Substitutions in a minibinder against ribonuclease VapC

The target is the bacterial ribonuclease VapC: MAVRSALSRFLRRHRVFAADTMVFIYHLQEHPRYSAATQVLLAAWEGGSHRGVASVISLAEVLVKPLRDGNAGAAEDYRRLLTTFPNLRLLEVNQSIAEAAAQLRAAYGLPMPDMIQAATAVAAGATGFVTNDPAFRRVEGLEVLILDDVIQPRR

The starting design is a 91-residue minibinder: MSRLEKRLRKEFRKLFDALLEAVKKKDKEEFMKEARKRFGPEMVKDMEMLYDLLLNEYEENGGEFDSFFLNIAFNHYFKKYIEDVERRLRR

Backbone model:
Amino acid sequence: MAVRSALSRFLRRHRVFAADTMVFIYHLQEHPRYSAATQVLLAAWEGGSHRGVASVISLAEVLVKPLRDGNAGAAEDYRRLLTTFPNLRLLEVNQSIAEAAAQLRAAYGLPMPDMIQAATAVAAGATGFVTNDPAFRRVEGLEVLILDDVIQPRR
Amino acid sequence: MSRLEKRLRKEFRKLFDALLEAVKKKDKEEFMKEARKRFGPEMVKDMEMLYDLLLNEYEENGGEFDSFFLNIAFNHYFKKYIEDVERRLRR
């Protein structure tokens, strides 16, 4: 195979991929370093070449700050993004996912919200997982794309 | 695809190709000077961030662009271009 960047290779290898909460936060807040990458990743879902997966706990997590700040407009925008984005499945935590998350936590010792997100990805048939937390690399069964690896800091 | 949309797509293709050439030359500021003339402020910010992503892609792909990635990026930023044109034409 020709030499390819991490992002290009990830998109070619994984037609179903999940993202953790921070990917959505970076996208919603237009993070100066990561949002170009998150725009392309979400555009892959929107355009239909790829299918997206997220856990309902990401909805809870993105809503905390706008709710704490009393910013109803931002809360509504964030809710709309996760619940209506084309080709993105937002999955509830059912018993099977909860039990899988417990197995992952027992194996890897990572926080339960992270393990629920990884378990959700696997349950939905995702093979790729986008995050900026390198600890996720330890989780078997998913190829992890780290956003820090996608775009280098300038200067 | 409407007749207007086809025209805007041709315009954006030229702009996107100019961006790719600027990335190959590693001349960000020359591109950004033109971007500030052609785009509204939100689109200028998007194009600067896209330049940085494309430069990383170019270098990581061995001095080439991945056509699959470019297609996804083109379609996404073309939609943003349409929105930018509409904002600039709004009365």

The site comprises the target's N-terminal segment from R4 to R15, a mostly helical stretch from P32 to H50, and the C-terminal residues V150 to R154. The binder meets it with helix 3, helix 4 and the loop between them. Every structure and outcome here comes from computation, and no affinity has been measured. Each trial modifies the working design, meaning the best so far, and is compared with it. Substitutions always refer to the binder.

1. E60->N + F69->N + K80->T is predicted to impair binding severely. In the starting design, F69 on helix 4 rests against target L7 and V40, E60 on helix 3 meets target S5, and K80 on helix 4 grazes target Q39. The variant cannot be placed reliably. Putting a small polar amide against hydrophobic side chains is a plausible cause, though the substitutions are not tested separately.

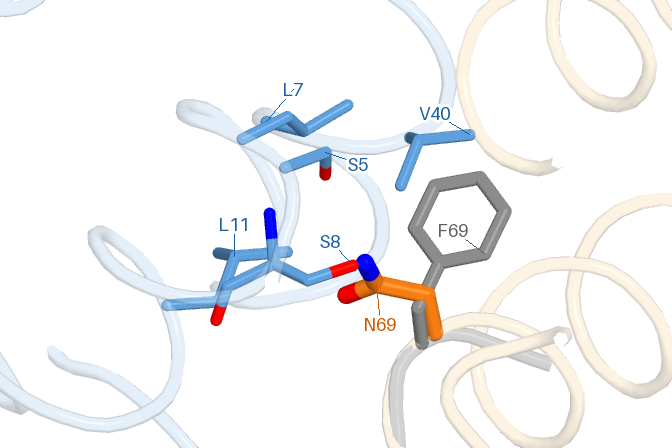
F69->N, overlaid on the earlier pose near target L7, L11 and V40, with the old side chain gray, the new one orange and target residues blue. Dashes in these pictures mark polar contacts in a single prediction; the text goes by what most predictions agree on, which may be fewer bonds.

2. E60->M + F68->E + Y77->S underperforms badly in silico. On helix 4, F68 lies against target L11, R12, R15 and H50, whereas glutamate makes only a salt bridge to R15. Binder M60 still meets target S5, S77 loses the tyrosine's faint contacts, and L53 gains target V40. The new charge pair probably cannot replace the broad packing of an aromatic ring.

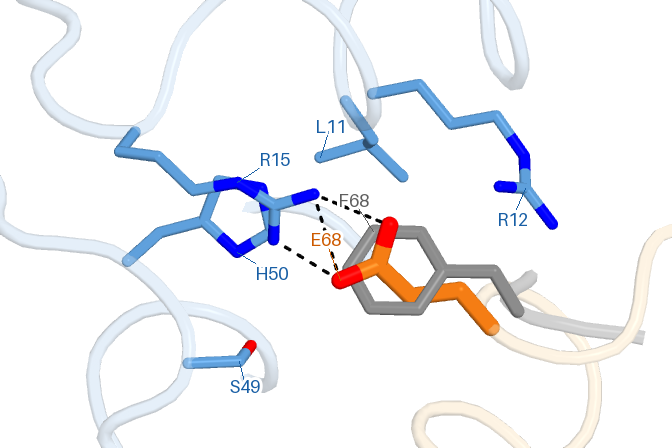
F68->E beside target L11, R12, R15 and H50.

3. D66->L is predicted to be highly damaging. This loop aspartate forms salt bridges with target R4 and R12 and sits against S8. With leucine, no dependable binding mode emerges. Leucine is similar in shape but nonpolar, which suggests that the charge pairing helps anchor the loop.

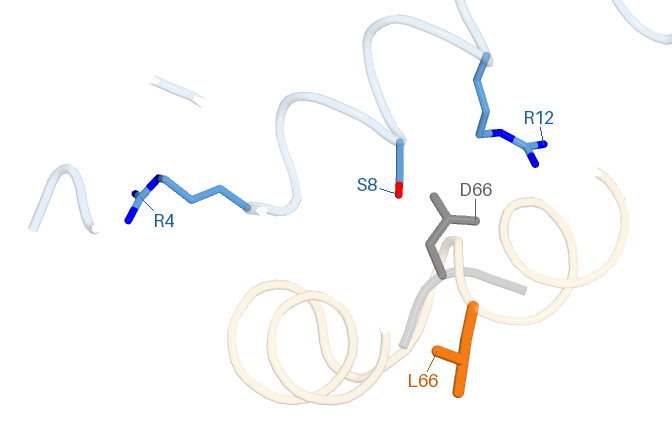
D66->L among target R4, S8 and R12.

4. S67->D leaves predicted affinity about the same and is not kept. Either residue, at the start of helix 4, only brushes target R12. An acid near an arginine does not necessarily form a salt bridge.

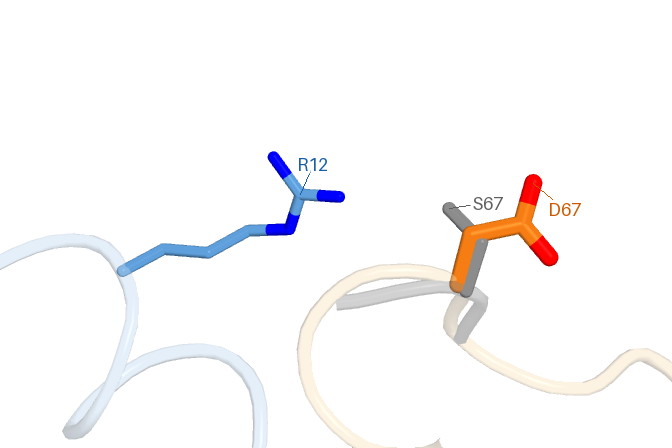
S67->D near target R12.

5. With K45->R + M49->F + L53->V, predicted affinity decreases sharply. Along the original helix 3, K45 skims target E30, M49 covers target P32, S35 and A36, and L53 nestles against target A36, A37 and I151. The variant has no trustworthy placement. The shorter, beta-branched valine may fill leucine's space poorly and suit a helix less well, but its effect is not isolated.

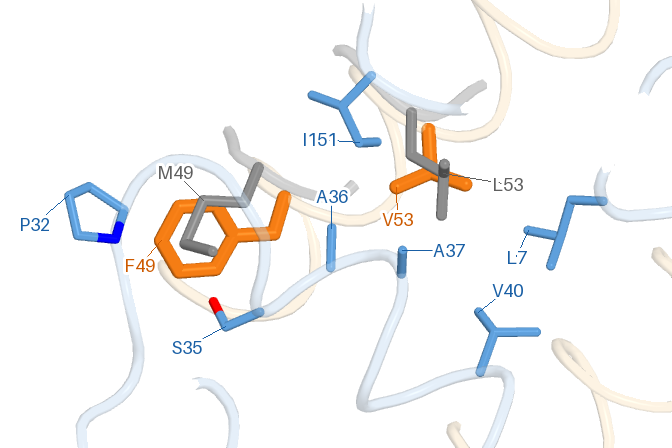
L53->V and M49->F near target P32, A36, A37 and I151.

6. N61->G is predicted to improve binding, and the variant becomes the working design. At the end of helix 3, the asparagine contacts target R4 and hydrogen-bonds to the backbone of target S5. Glycine makes only glancing contact with target V3, R4 and S5, and binder E57 loses its packing against target L7. These contacts do not explain the gain; glycine's flexibility may ease the turn into the loop.

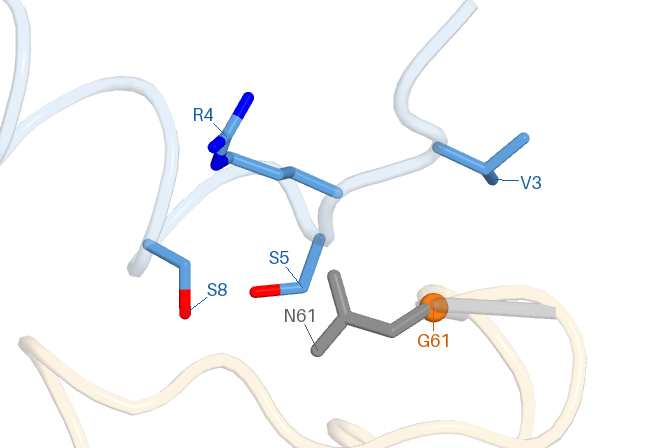
N61->G beside target V3, R4 and S5.

7. N56->M + E57->P + K80->R greatly underperforms the new working design in silico. The replaced residues all make hydrogen bonds: N56 to the backbone of target V150, E57 to target S5 and S8, and K80, in this design, to target Q39. No convincing complex is found for the variant. Methionine and proline lack the original polar groups, and proline may also distort helix 3.

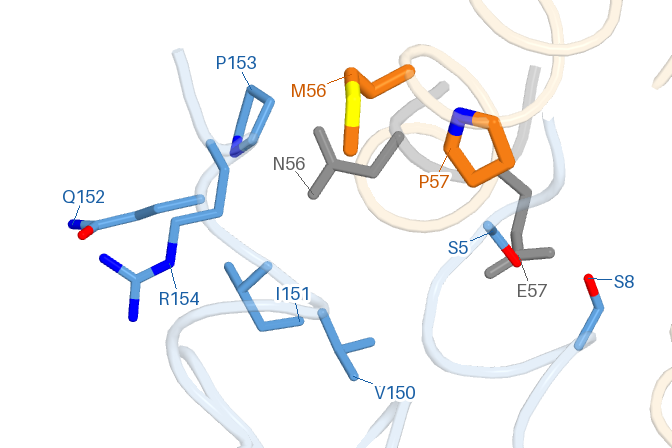
N56->M and E57->P near target S5, S8, V150 and I151.

8. K28->H + E48->D + M49->F outperforms the working design in silico, and all three are carried forward alongside G61. Neither K28 on helix 2 nor E48 on helix 3 has a stable target contact. Now H28 packs against and hydrogen-bonds to target R154, while D48 adds a salt bridge and a backbone hydrogen bond to it. The unchanged binder D52 also gains a salt bridge there. F49 meets target P32 as methionine does, and binder K80 loses its hydrogen bond to target Q39. The network around R154 is the likeliest source of the gain, though no single substitution can be credited. F49 also appears in trial 5, so it is unlikely to explain that loss alone.

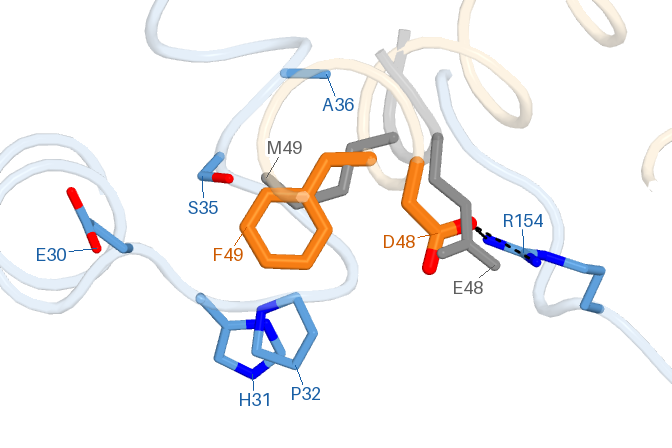
M49->F and E48->D near target P32, S35, A36 and R154.

9. E57->Y + F69->Y + Y77->F is predicted to impair binding greatly, and its position on the target is uncertain. It removes the carboxylate that bonds to target S5 and S8, and adds a hydroxyl to the ring facing target L7 and V40. Either could be costly, since burying an unpaired polar group is unfavorable. Binder Y77 only skirts target A36 and Q39, making it a weaker suspect.

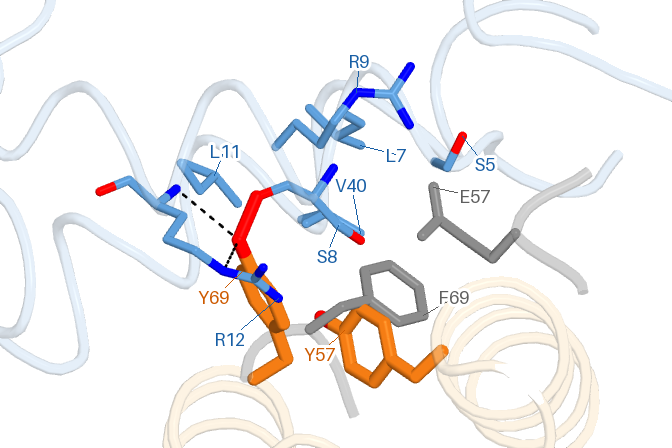
F69->Y and E57->Y near target S5, L7, S8 and V40.

10. K80->F causes a large decrease in predicted affinity. Both side chains make only marginal contact with target Q39, and binder Y77 even gains a hydrogen bond to it, so the contacts leave the loss unexplained. A hydrophobic ring may be ill suited to this polar edge.

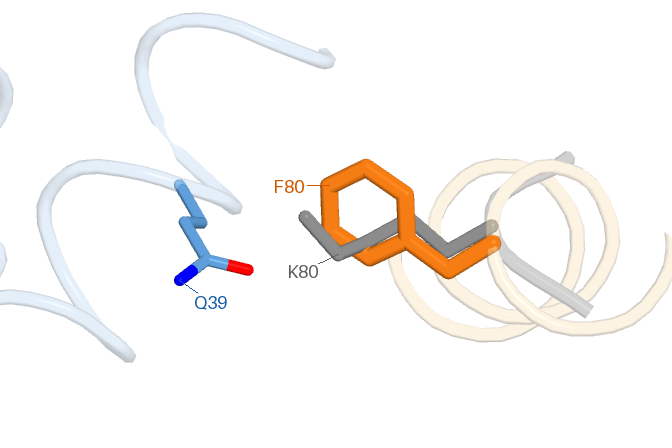
K80->F beside target Q39.

11. D52->W + D66->T + H76->T is predicted to be very damaging. It removes the acids that pair with target R154, R4 and R12, along with the helix 4 histidine that hydrogen-bonds to target Q39 and leans on A43. No reliable pose results. Losing the charge of binder D66 fits trial 3, but all three substitutions may contribute.

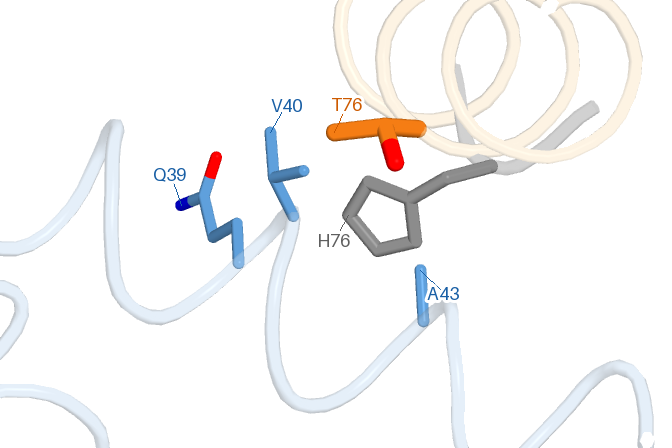
H76->T near target Q39, V40 and A43.

12. S67->D, now on the updated working design, is again predicted to be tolerated without benefit and is left behind. Contact with target R12 remains faint, so the extra charge apparently still finds no firm partner.

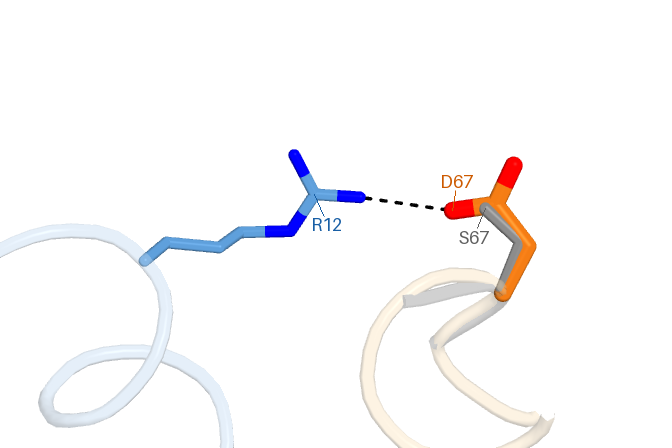
S67->D alongside target R12.

13. For F49->W + D52->N + D66->T, predicted affinity decreases steeply, and the complex cannot be modelled with confidence. Asparagine and threonine can hydrogen-bond, but cannot reproduce the aspartates' salt bridges to target R154, R4 and R12. Polarity alone may be insufficient here, although tryptophan could also be too bulky against target P32.

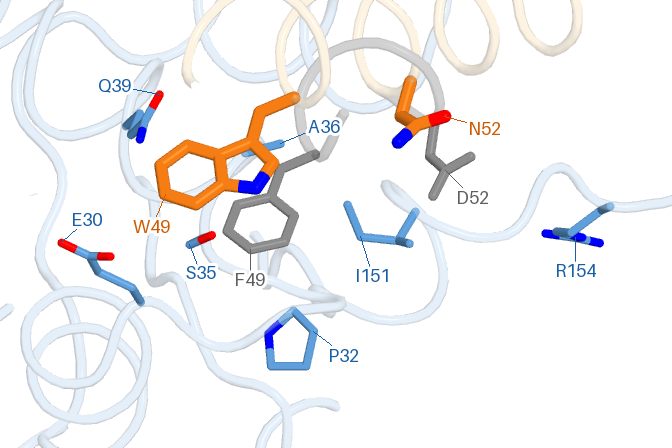
F49->W and D52->N near target P32, A36, I151 and R154.

14. N56->F + G62->F + F68->N underperforms by a wide margin in silico. Binder F56 trades a hydrogen bond to the target V150 backbone for packing along target D149 to Q152, and F62 in the loop settles against target V3, which glycine hardly reaches. N68 keeps target R12 but loses L11 and H50. Elsewhere, binder S67 gains a hydrogen bond to target R12, and L53 loses target A37. The added contacts apparently cannot offset the losses, and as in trial 2, removing the F68 ring is a likely contributor.

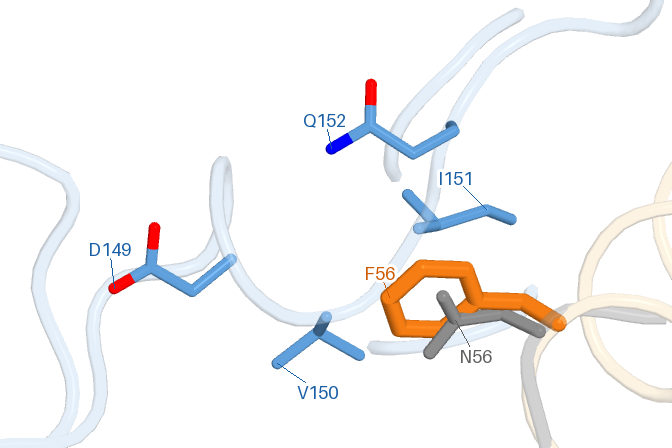
N56->F against target D149, V150, I151 and Q152.

15. R38->N is predicted to be neutral and is not adopted. Neither side chain at this helix 2 position holds a contact with the target, which probably explains the indifference.

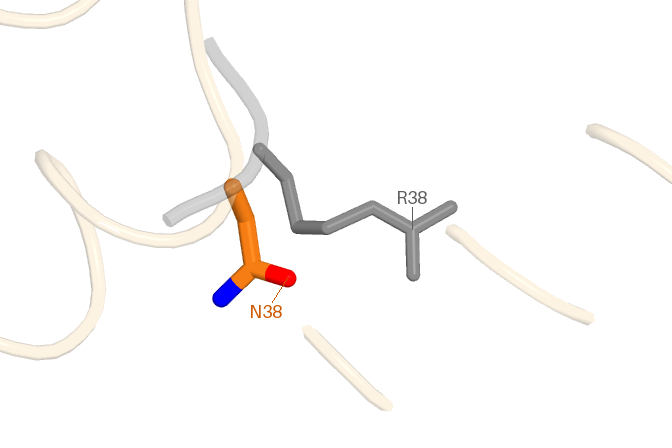
R38->N, with no target residue close enough to draw.

16. D17->N performs much like the working design in silico and is not retained. This helix 1 position lies away from the target with either residue. Binder K80 regains its hydrogen bond to target Q39, without evident benefit.

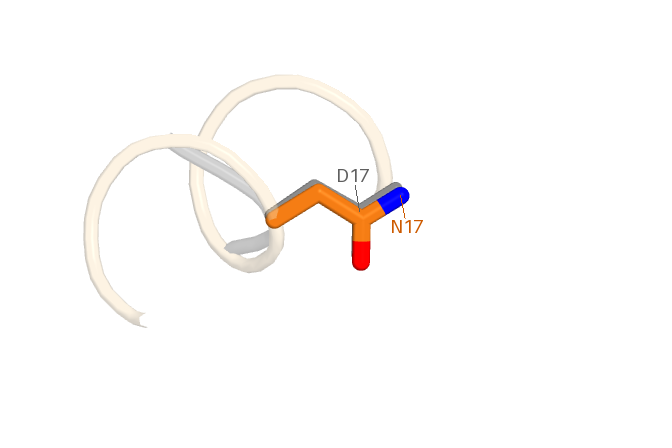
D17->N, with no target residue in drawing range.

17. L53->G + H76->R + K80->Q is predicted to impair binding heavily and yields no credible placement. Glycine removes the side chain that fits against target A36, A37 and I151, and may weaken helix 3. Arginine may not reproduce histidine's fit at target Q39 and A43, while the replaced K80 has little target contact. The individual effects cannot be separated.

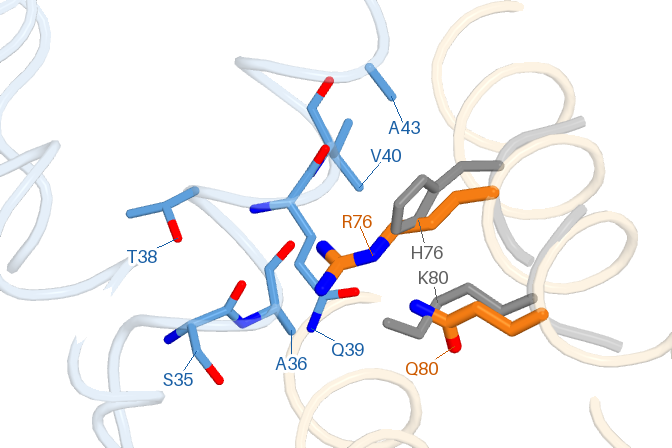
H76->R and K80->Q, overlaid on the earlier pose near target Q39, V40 and A43.

The best design is that of trial 8, which carries K28->H + E48->D + M49->F + N61->G and is predicted to bind far better than the start, with a confidently modelled interface: MSRLEKRLRKEFRKLFDALLEAVKKKDHEEFMKEARKRFGPEMVKDMDFLYDLLLNEYEEGGGEFDSFFLNIAFNHYFKKYIEDVERRLRR

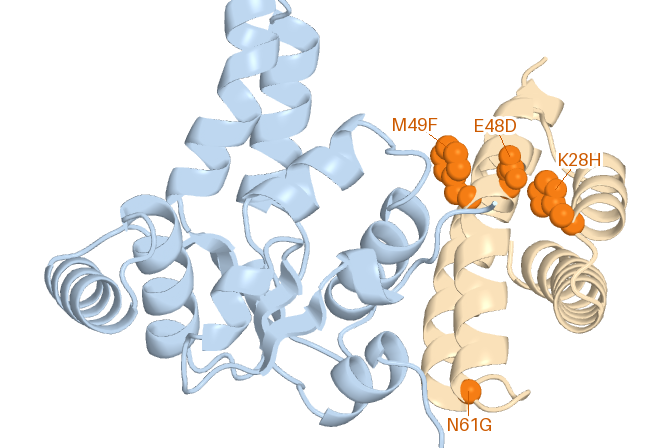
The final complex, with the target pale blue, the binder pale orange and side chains that differ from the start as orange spheres.

The predictions favor a binder that pairs this target's arginines with acids. Binder D66 serves target R4 and R12, and has the most direct support, from a single substitution. Binder D48 and D52, helped by H28, surround target R154.

Between these charged ends, the models favor hydrophobic binder side chains: F49 on target P32, L53 on target A36, A37 and I151, F68 on target L11, R12 and H50, and F69 on target L7 and V40. Hydrogen bonds come from binder N56 to the target V150 backbone, E57 to target S5 and S8, and H76 to target Q39. Most of these preferences are inferred from combined substitutions. Binder I72 on target A43 and A44, and K79 paired with target E46, also belong to the interface but are never varied. Glycine is preferred to asparagine at binder position 61.

The predictions argue against neutralizing the interface aspartates, shrinking L53, making F68 or F69 more polar, putting proline in helix 3, or placing phenylalanine at binder position 80. The changes tried at binder positions 17, 38 and 67 offer no predicted gain.